Biochemist: How does a binder grip a surface where greasy side chains lie among charged groups and backbone that would otherwise bond to water? Our target is deoxycytidine triphosphate deaminase from Ferroplasmaceae, and the binder is a nanobody, numbered sequentially rather than by an antibody scheme.

Target sequence: MLNDREIEYNVAAGRIISENYSRDSLTPNGYDIRIGDHELDIIKTNSLFFISSLEKFNMPDNIVASLHIKSKYARRGVFASFGFVDAGFIGNLTMAFYNFGEEFRIKRGMKFVQIVFYEIKTPEKNYPGRSGNYQNSEGINVKSPED

Starting nanobody: QVQLQESGGGLVQAGGSLRLSCAASGSVSRTDIFGWYRQAPGKEREFVAGIVGERTTNYADSVKGRFTISRDNAKNTVYLQMNSLKPEDTAVYYCAVAIFNFSGLINFREENMDYWGQGTQVTVSS

Folding the sequences together gives this model.
Amino acid sequence: MLNDREIEYNVAAGRIISENYSRDSLTPNGYDIRIGDHELDIIKTNSLFFISSLEKFNMPDNIVASLHIKSKYARRGVFASFGFVDAGFIGNLTMAFYNFGEEFRIKRGMKFVQIVFYEIKTPEKNYPGRSGNYQNSEGINVKSPED
Amino acid sequence: QVQLQESGGGLVQAGGSLRLSCAASGSVSRTDIFGWYRQAPGKEREFVAGIVGERTTNYADSVKGRFTISRDNAKNTVYLQMNSLKPEDTAVYYCAVAIFNFSGLINFREENMDYWGQGTQVTVSS
Repeated sequence: MLNDREIEYNVAAGRIISENYSRDSLTPNGYDIRIGDHELDIIKTNSLFFISSLEKFNMPDNIVASLHIKSKYARRGVFASFGFVDAGFIGNLTMAFYNFGEEFRIKRGMKFVQIVFYEIKTPEKNYPGRSGNYQNSEGINVKSPED
Repeated sequence: QVQLQESGGGLVQAGGSLRLSCAASGSVSRTDIFGWYRQAPGKEREFVAGIVGERTTNYADSVKGRFTISRDNAKNTVYLQMNSLKPEDTAVYYCAVAIFNFSGLINFREENMDYWGQGTQVTVSS
């Protein structure tokens, strides 16, 4: 799990979040994604709604992420079934939600979803101090599975 | 079952505009995910633009600010307005749809699209 320093280091290198990064959204172990484009300003009870992230992502091939609705909205009955943000993903996130609670208002710039980043393991490499040189895997680069 | 038919392709000079249409027949919903993709000769097919609902859109960097995806749910038709066309935009353009499966993260990767149109040729001369 990347901490705040590791997140900022990657962002400064043009990785993970490539556009519309806000330091105000940084948390000790994650980042609060803000609402970008949205179809509706008022989210009615028992309705499906869609949001694009304000931030643009540029995921390296060794980092994945999980998404978590911020507690403020989850407690009021907003639900989503997220998968992982895959390694290698480039673009703004498009997300779908259900509102099982009372109607509420959204607008551009609201912090709505926390993203949490995880470094994934690469193919096994030689460790220092072992006998002999360890060969690269036979010219095959192992990538994270894609959806 | 859904069937998709693209139209509006053709020959245009650089700097010109075209509007592609994708007419969907069969059972489609406002929640289904539509995308435009293109394939230039000798290249892999690439994402161009996607839409879910009426206004939730996503664009490839190469077309941002020049292309606009839109949707008319009453007509089950998706449009791609292409402005400021460049020779690099020359390709066969495909419309595709994915049936919404209640996943909270909408994915426009072509591998996730369920139905494809036959494609329409766009040629941009210099």

Where does it sit?

Structural biologist: The binder's CDR1 and CDR2 loops gather around target L48, F50 and E39, while CDR3 makes backbone hydrogen bonds with target S81, T94 and A96. All structures and binding effects here are computed, and would need confirming by experiment.

Biochemist: In the first round, are R30Y and T56L predicted to strengthen or weaken binding?

Structural biologist: Predicted to strengthen it, so this becomes the reference, the design we build on and compare against. In CDR2, T56 rests against target F50, whereas L56 also reaches D37, H38 and I51. In CDR1, Y30 gives up arginine's salt bridge to target E39, but the backbone of binder R55 now hydrogen-bonds to that glutamate. Binder L105 and I106 also gain contact with target L67 and F50, respectively. Leucine's larger nonpolar surface plausibly helps, though the two substitutions cannot be separated.

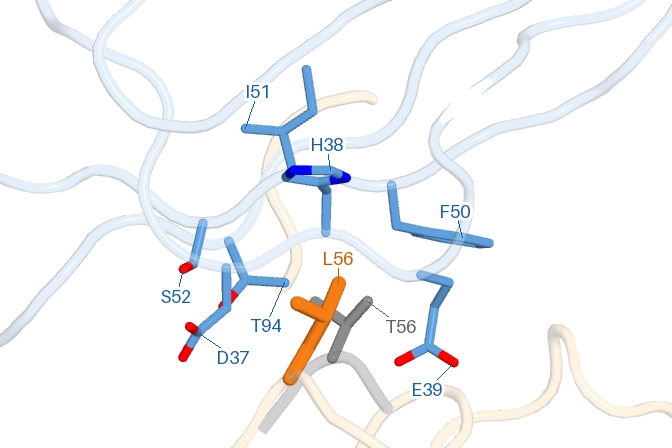
T56L beside target D37, H38, F50 and I51, with the old side chain gray, the new one orange and target residues blue. Throughout, dashed lines are the polar contacts of just the one model drawn; the discussion ignores those that don't recur across predictions.

Biochemist: Does binding get worse or better with L105S, N107Y and R109V in CDR3?

Structural biologist: Worse, most likely. Binder L105 nestles against target L67, V85 and L93, while serine only grazes the surface. Y107 finds target F89 and V142, but V109 loses arginine's contact with target Y127. The binder shifts, breaking the salt bridge from its framework D61 to target K56. I suspect a small polar residue covers leucine's hydrophobic patch poorly.

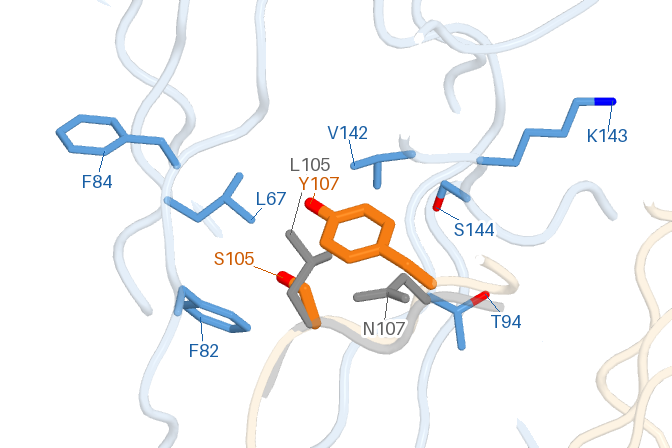
L105S and N107Y with target L67, F82, T94 and V142.

Biochemist: Is T31I with L56A and F100G an upgrade over the reference?

Structural biologist: No, a large predicted downgrade. Binder T31, L56 and F100, one from each CDR, all lean on target F50 in the reference. The variant cannot be placed reliably, so its contacts are unknown, but alanine and glycine probably remove too much of the surface surrounding that ring.

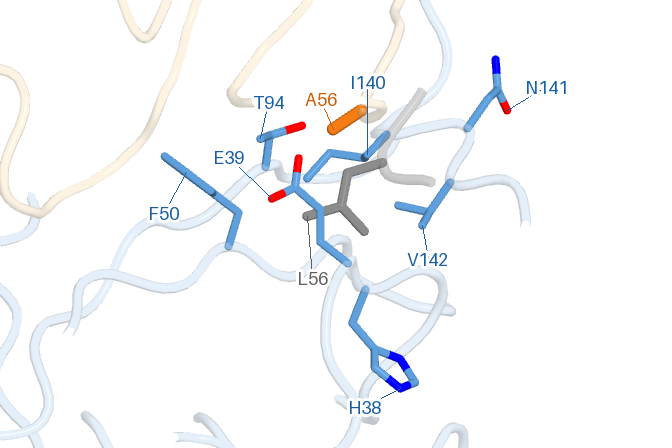
L56A with target H38, E39, F50 and T94.

Biochemist: Do T31N, I99K and R109G make this binder stickier?

Structural biologist: Yes, stickier in the prediction, and all three join the reference. In CDR1, N31 lies against target L48 and F50 just as threonine does. In CDR3, neither residue at 99 holds a lasting contact, and G109 loses the contact with target Y127. The contacts don't explain this gain.

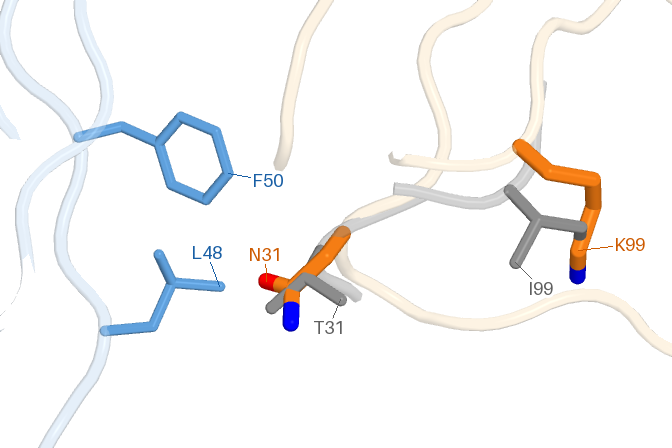
T31N and I99K with target L48 and F50.

Biochemist: If we swap in V52Y and L56R, does the binder hold on any differently?

Structural biologist: Yes, it is expected to lose much of its hold. Both original CDR2 side chains sit against target F50, and no dependable arrangement emerges for their replacements. A bulky ring and a long, charged side chain may be hard to fit where compact hydrocarbons sit.

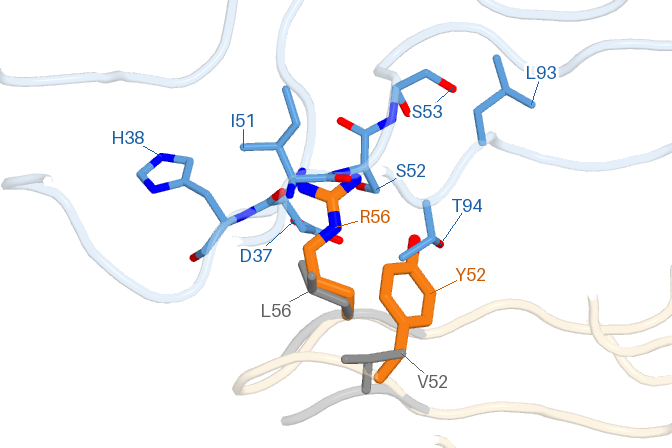
V52Y and L56R laid onto the reference pose, near target D37, H38 and I51.

Biochemist: Should G53A with L105D strengthen or weaken binding?

Structural biologist: The prediction is much weaker binding, with no trustworthy placement. In the reference, CDR2's G53 just brushes target E39, while L105 covers target L67, V85 and L93. Burying aspartate there would strip water from a charge without offering it a partner. That seems a likely cause, though alanine may contribute.

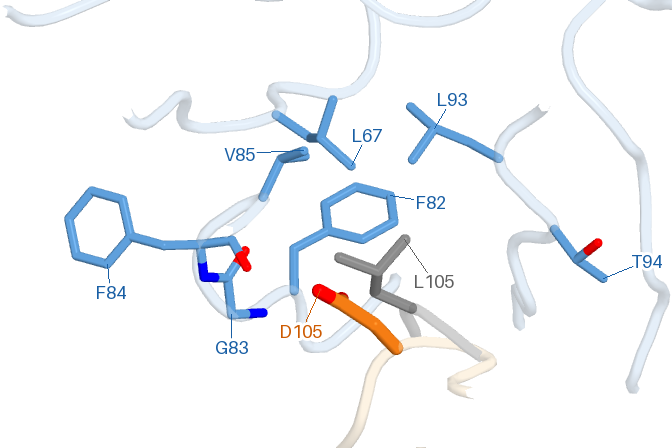
L105D laid onto the reference pose, among target L67, V85 and L93.

Biochemist: Is binding better or worse with N58Y and F108V?

Structural biologist: Far worse, most likely. Binder N58 in CDR2 and F108 in CDR3 only skim the target. Y58 hydrogen-bonds to target T94 and meets I140, and V108 meets target V142. But the binder moves, separating its L56 from target I51 and its D61 from target K56. The new contacts apparently fail to repay that disturbance.

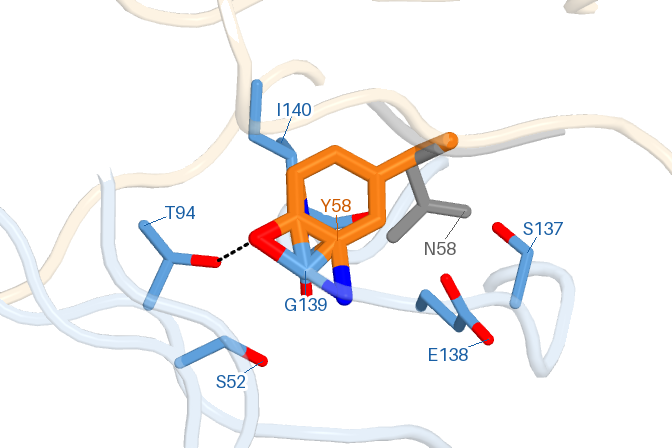
N58Y near target T94 and I140, with the old binder laid onto the new pose.

Biochemist: Are F100I and F102M an upgrade?

Structural biologist: No, a predicted downgrade. In CDR3, F100 spans target L48, F50 and A96, whereas isoleucine keeps only F50. Binder F102 rests on target Y98, while methionine merely grazes target L48 and A96. The binder shifts, gaining contacts through S103 but losing the D61 salt bridge and G104's backbone bond to target S81. Broad, flat rings may cover this surface better.

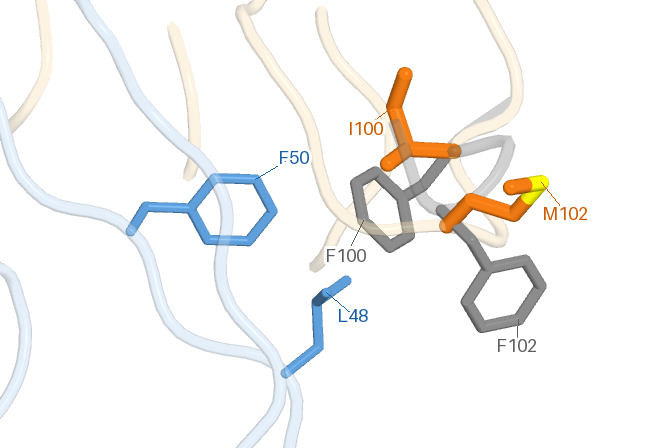
F100I and F102M with target L48 and F50, the old binder laid onto the new pose.

Biochemist: Do N101D and N112R make it stickier?

Structural biologist: Yes, it is computed to be stickier, and this becomes the reference. Neither CDR3 position keeps a steady contact with the target, before or after. An effect on loop shape or longer-range electrostatics is conceivable, but the contacts offer no explanation.

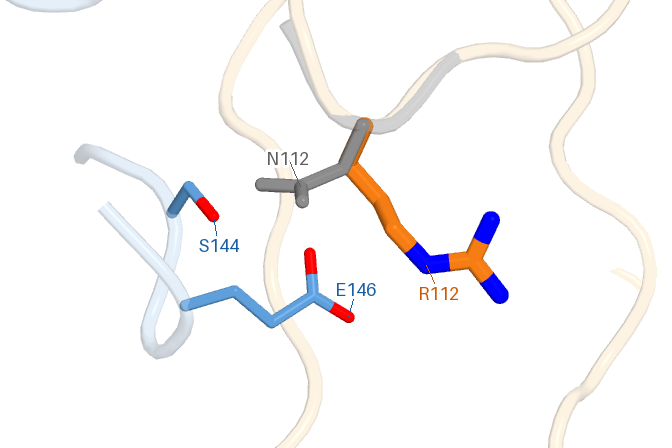
N112R with target S144 and E146, the old binder laid onto the new pose.

Biochemist: With S103D and I106N, does the hold change?

Structural biologist: Yes, the predicted hold drops sharply. In the reference CDR3, S103 lightly touches target S81 and A96, while I106 presses against target F50 and T94 and pairs its backbone with that of T94. The variant's position is uncertain. Asparagine could in principle keep the backbone bond, so I would suspect the lost nonpolar packing, the new charge at 103, or both.

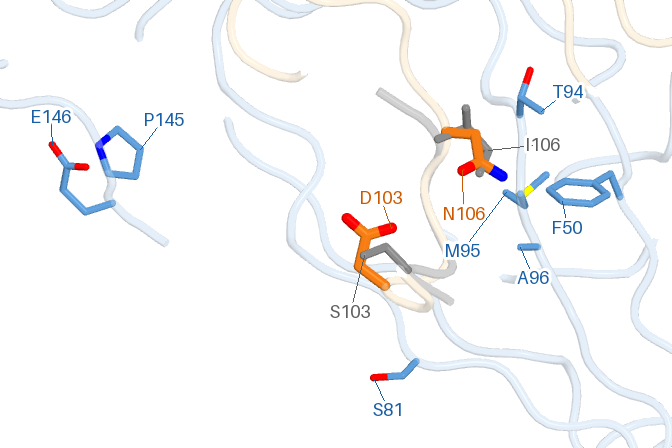
S103D and I106N with target F50, S81, T94 and A96.

Biochemist: Are N58Q and N107V predicted to strengthen or weaken binding?

Structural biologist: Neither; predicted binding stays about the same, and so does the reference. With the binder shifted, the longer Q58 hydrogen-bonds to target T94 and the backbone of N92, residues that asparagine hardly reaches. V107 adds contact with target E138. Such hydrogen bonds may only replace those already made with water.

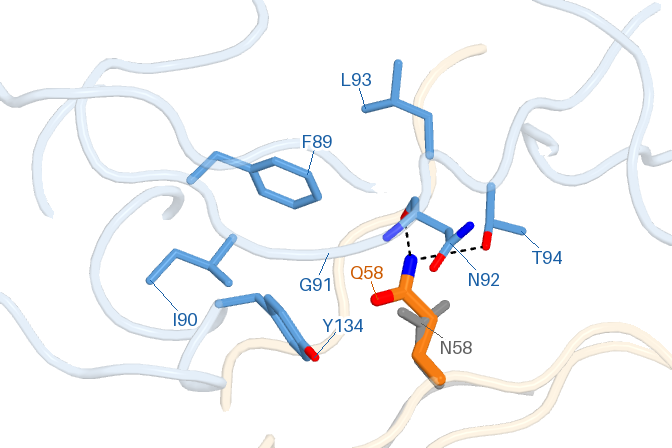
N58Q beside target N92, L93 and T94.

Biochemist: Does a round of N31V, G53H and L105M make binding worse or better?

Structural biologist: Much worse, by the prediction. V31 keeps the contacts with target L48 and F50. H53 hydrogen-bonds to target E39, but the binder shifts and its Y30 loses the bond to E39 that it makes in the current reference. M105 retains target L67 and V85, trading L93 for G83 and F84. Crowding around the glutamate or methionine's different shape could be responsible.

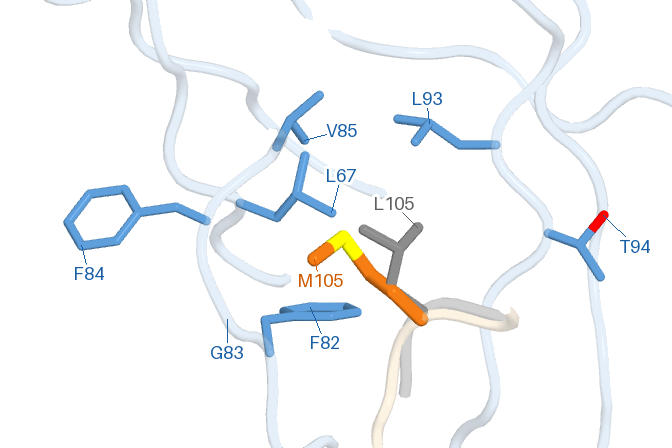
L105M among target L67, G83, F84, V85 and L93.

Biochemist: Is R55K with L105I an upgrade?

Structural biologist: No, a predicted sideways move, so neither is kept. In CDR2, K55 preserves arginine's packing and backbone bond with target E39, as one might expect of a similar side chain. The pose shifts, and I105 keeps target L67 but leaves V85 and L93. A branched hydrocarbon of leucine's size seems acceptable even without every contact.

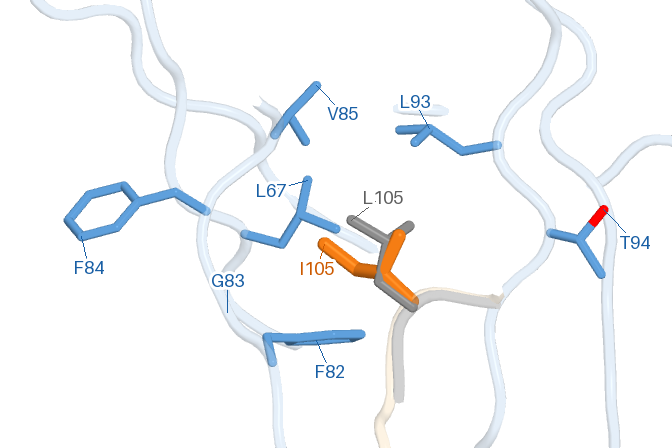
L105I with target L67, V85 and L93.

Biochemist: Do N107S and G109R make the binder stickier?

Structural biologist: No, about equally sticky as modelled, and the reference stands. Neither asparagine nor serine at binder 107 engages the target steadily. The pose shifts, and R109, unlike glycine, approaches target R130. Like charges should repel, but water may screen this pair.

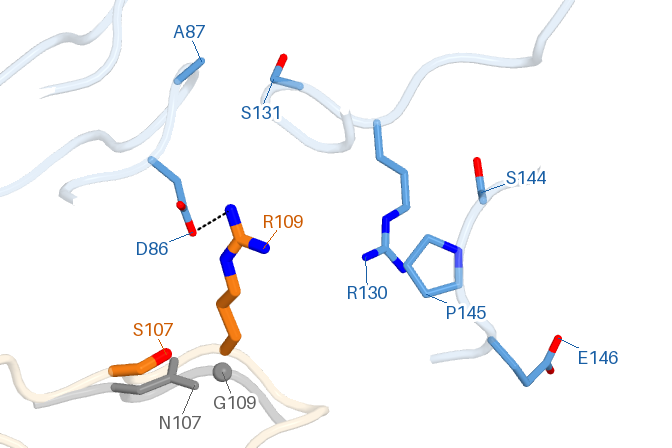
N107S and G109R with target D86, R130 and E146.

Biochemist: If we swap in L56I and L105Y, does it hold on any differently?

Structural biologist: Yes, its predicted hold is far weaker. I56 keeps target H38, F50 and T94 but loses D37 and I51. Y105 keeps target V85 and L93 while exchanging L67 for F89. The binder moves, and its G104 loses the backbone bond to target A96. Tyrosine may be too bulky for that backbone pairing, and isoleucine's earlier branching may shorten its reach; this round cannot distinguish them.

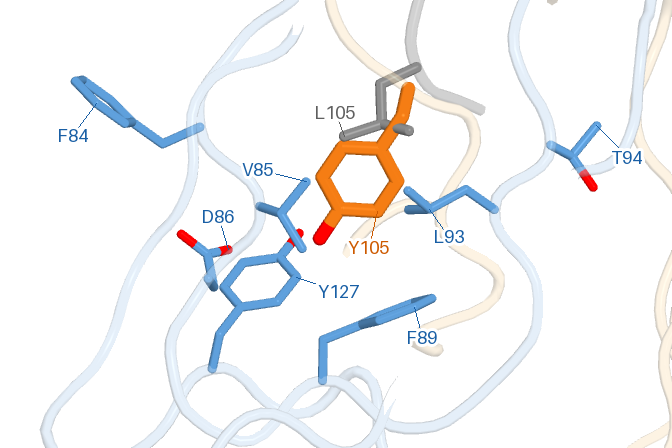
L105Y among target V85, F89 and L93.

Biochemist: Which design comes out best overall?

Structural biologist: The one carrying R30Y, T31N, T56L, I99K, N101D, R109G and N112R. Its predicted binding is far better than the starting nanobody's, and its interface is modelled with confidence.

Final sequence: QVQLQESGGGLVQAGGSLRLSCAASGSVSYNDIFGWYRQAPGKEREFVAGIVGERLTNYADSVKGRFTISRDNAKNTVYLQMNSLKPEDTAVYYCAVAKFDFSGLINFGEERMDYWGQGTQVTVSS

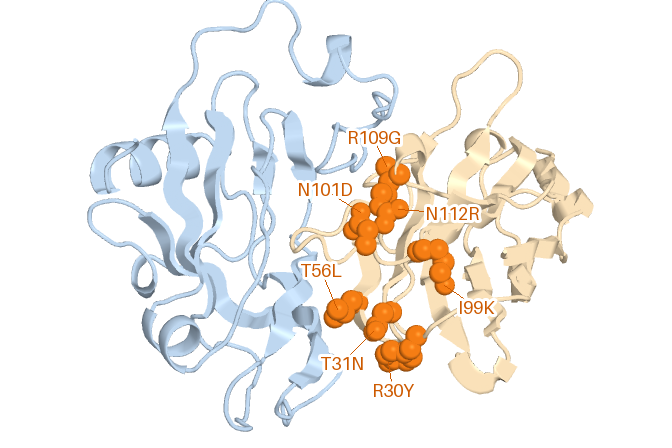
The final complex, with the target pale blue, the binder pale orange and side chains that differ from the start as orange spheres.

Biochemist: So what does this target want from a binder?

Structural biologist: The predictions favor nonpolar cover around target F50, supplied by binder V52, L56, F100 and I106: compact aliphatic side chains at 52 and 106, leucine at 56, and an aromatic ring at 100. They favor leucine or isoleucine at binder 105, facing target L67, flanked by backbone bonds from G104 to target S81 and A96 and from I106 to target T94. The target's charges have partners too, with E39 bonded to binder Y30 and the CDR2 backbone, and K56 paired with binder D61. Binder 55, 107 and 109 appear more tolerant.

Because substitutions come in groups, these individual preferences are inferences. Still, the predictions argue against shrinking the central hydrophobic side chains, making them polar or charged, or adding bulk that wins a new contact by displacing the established ones.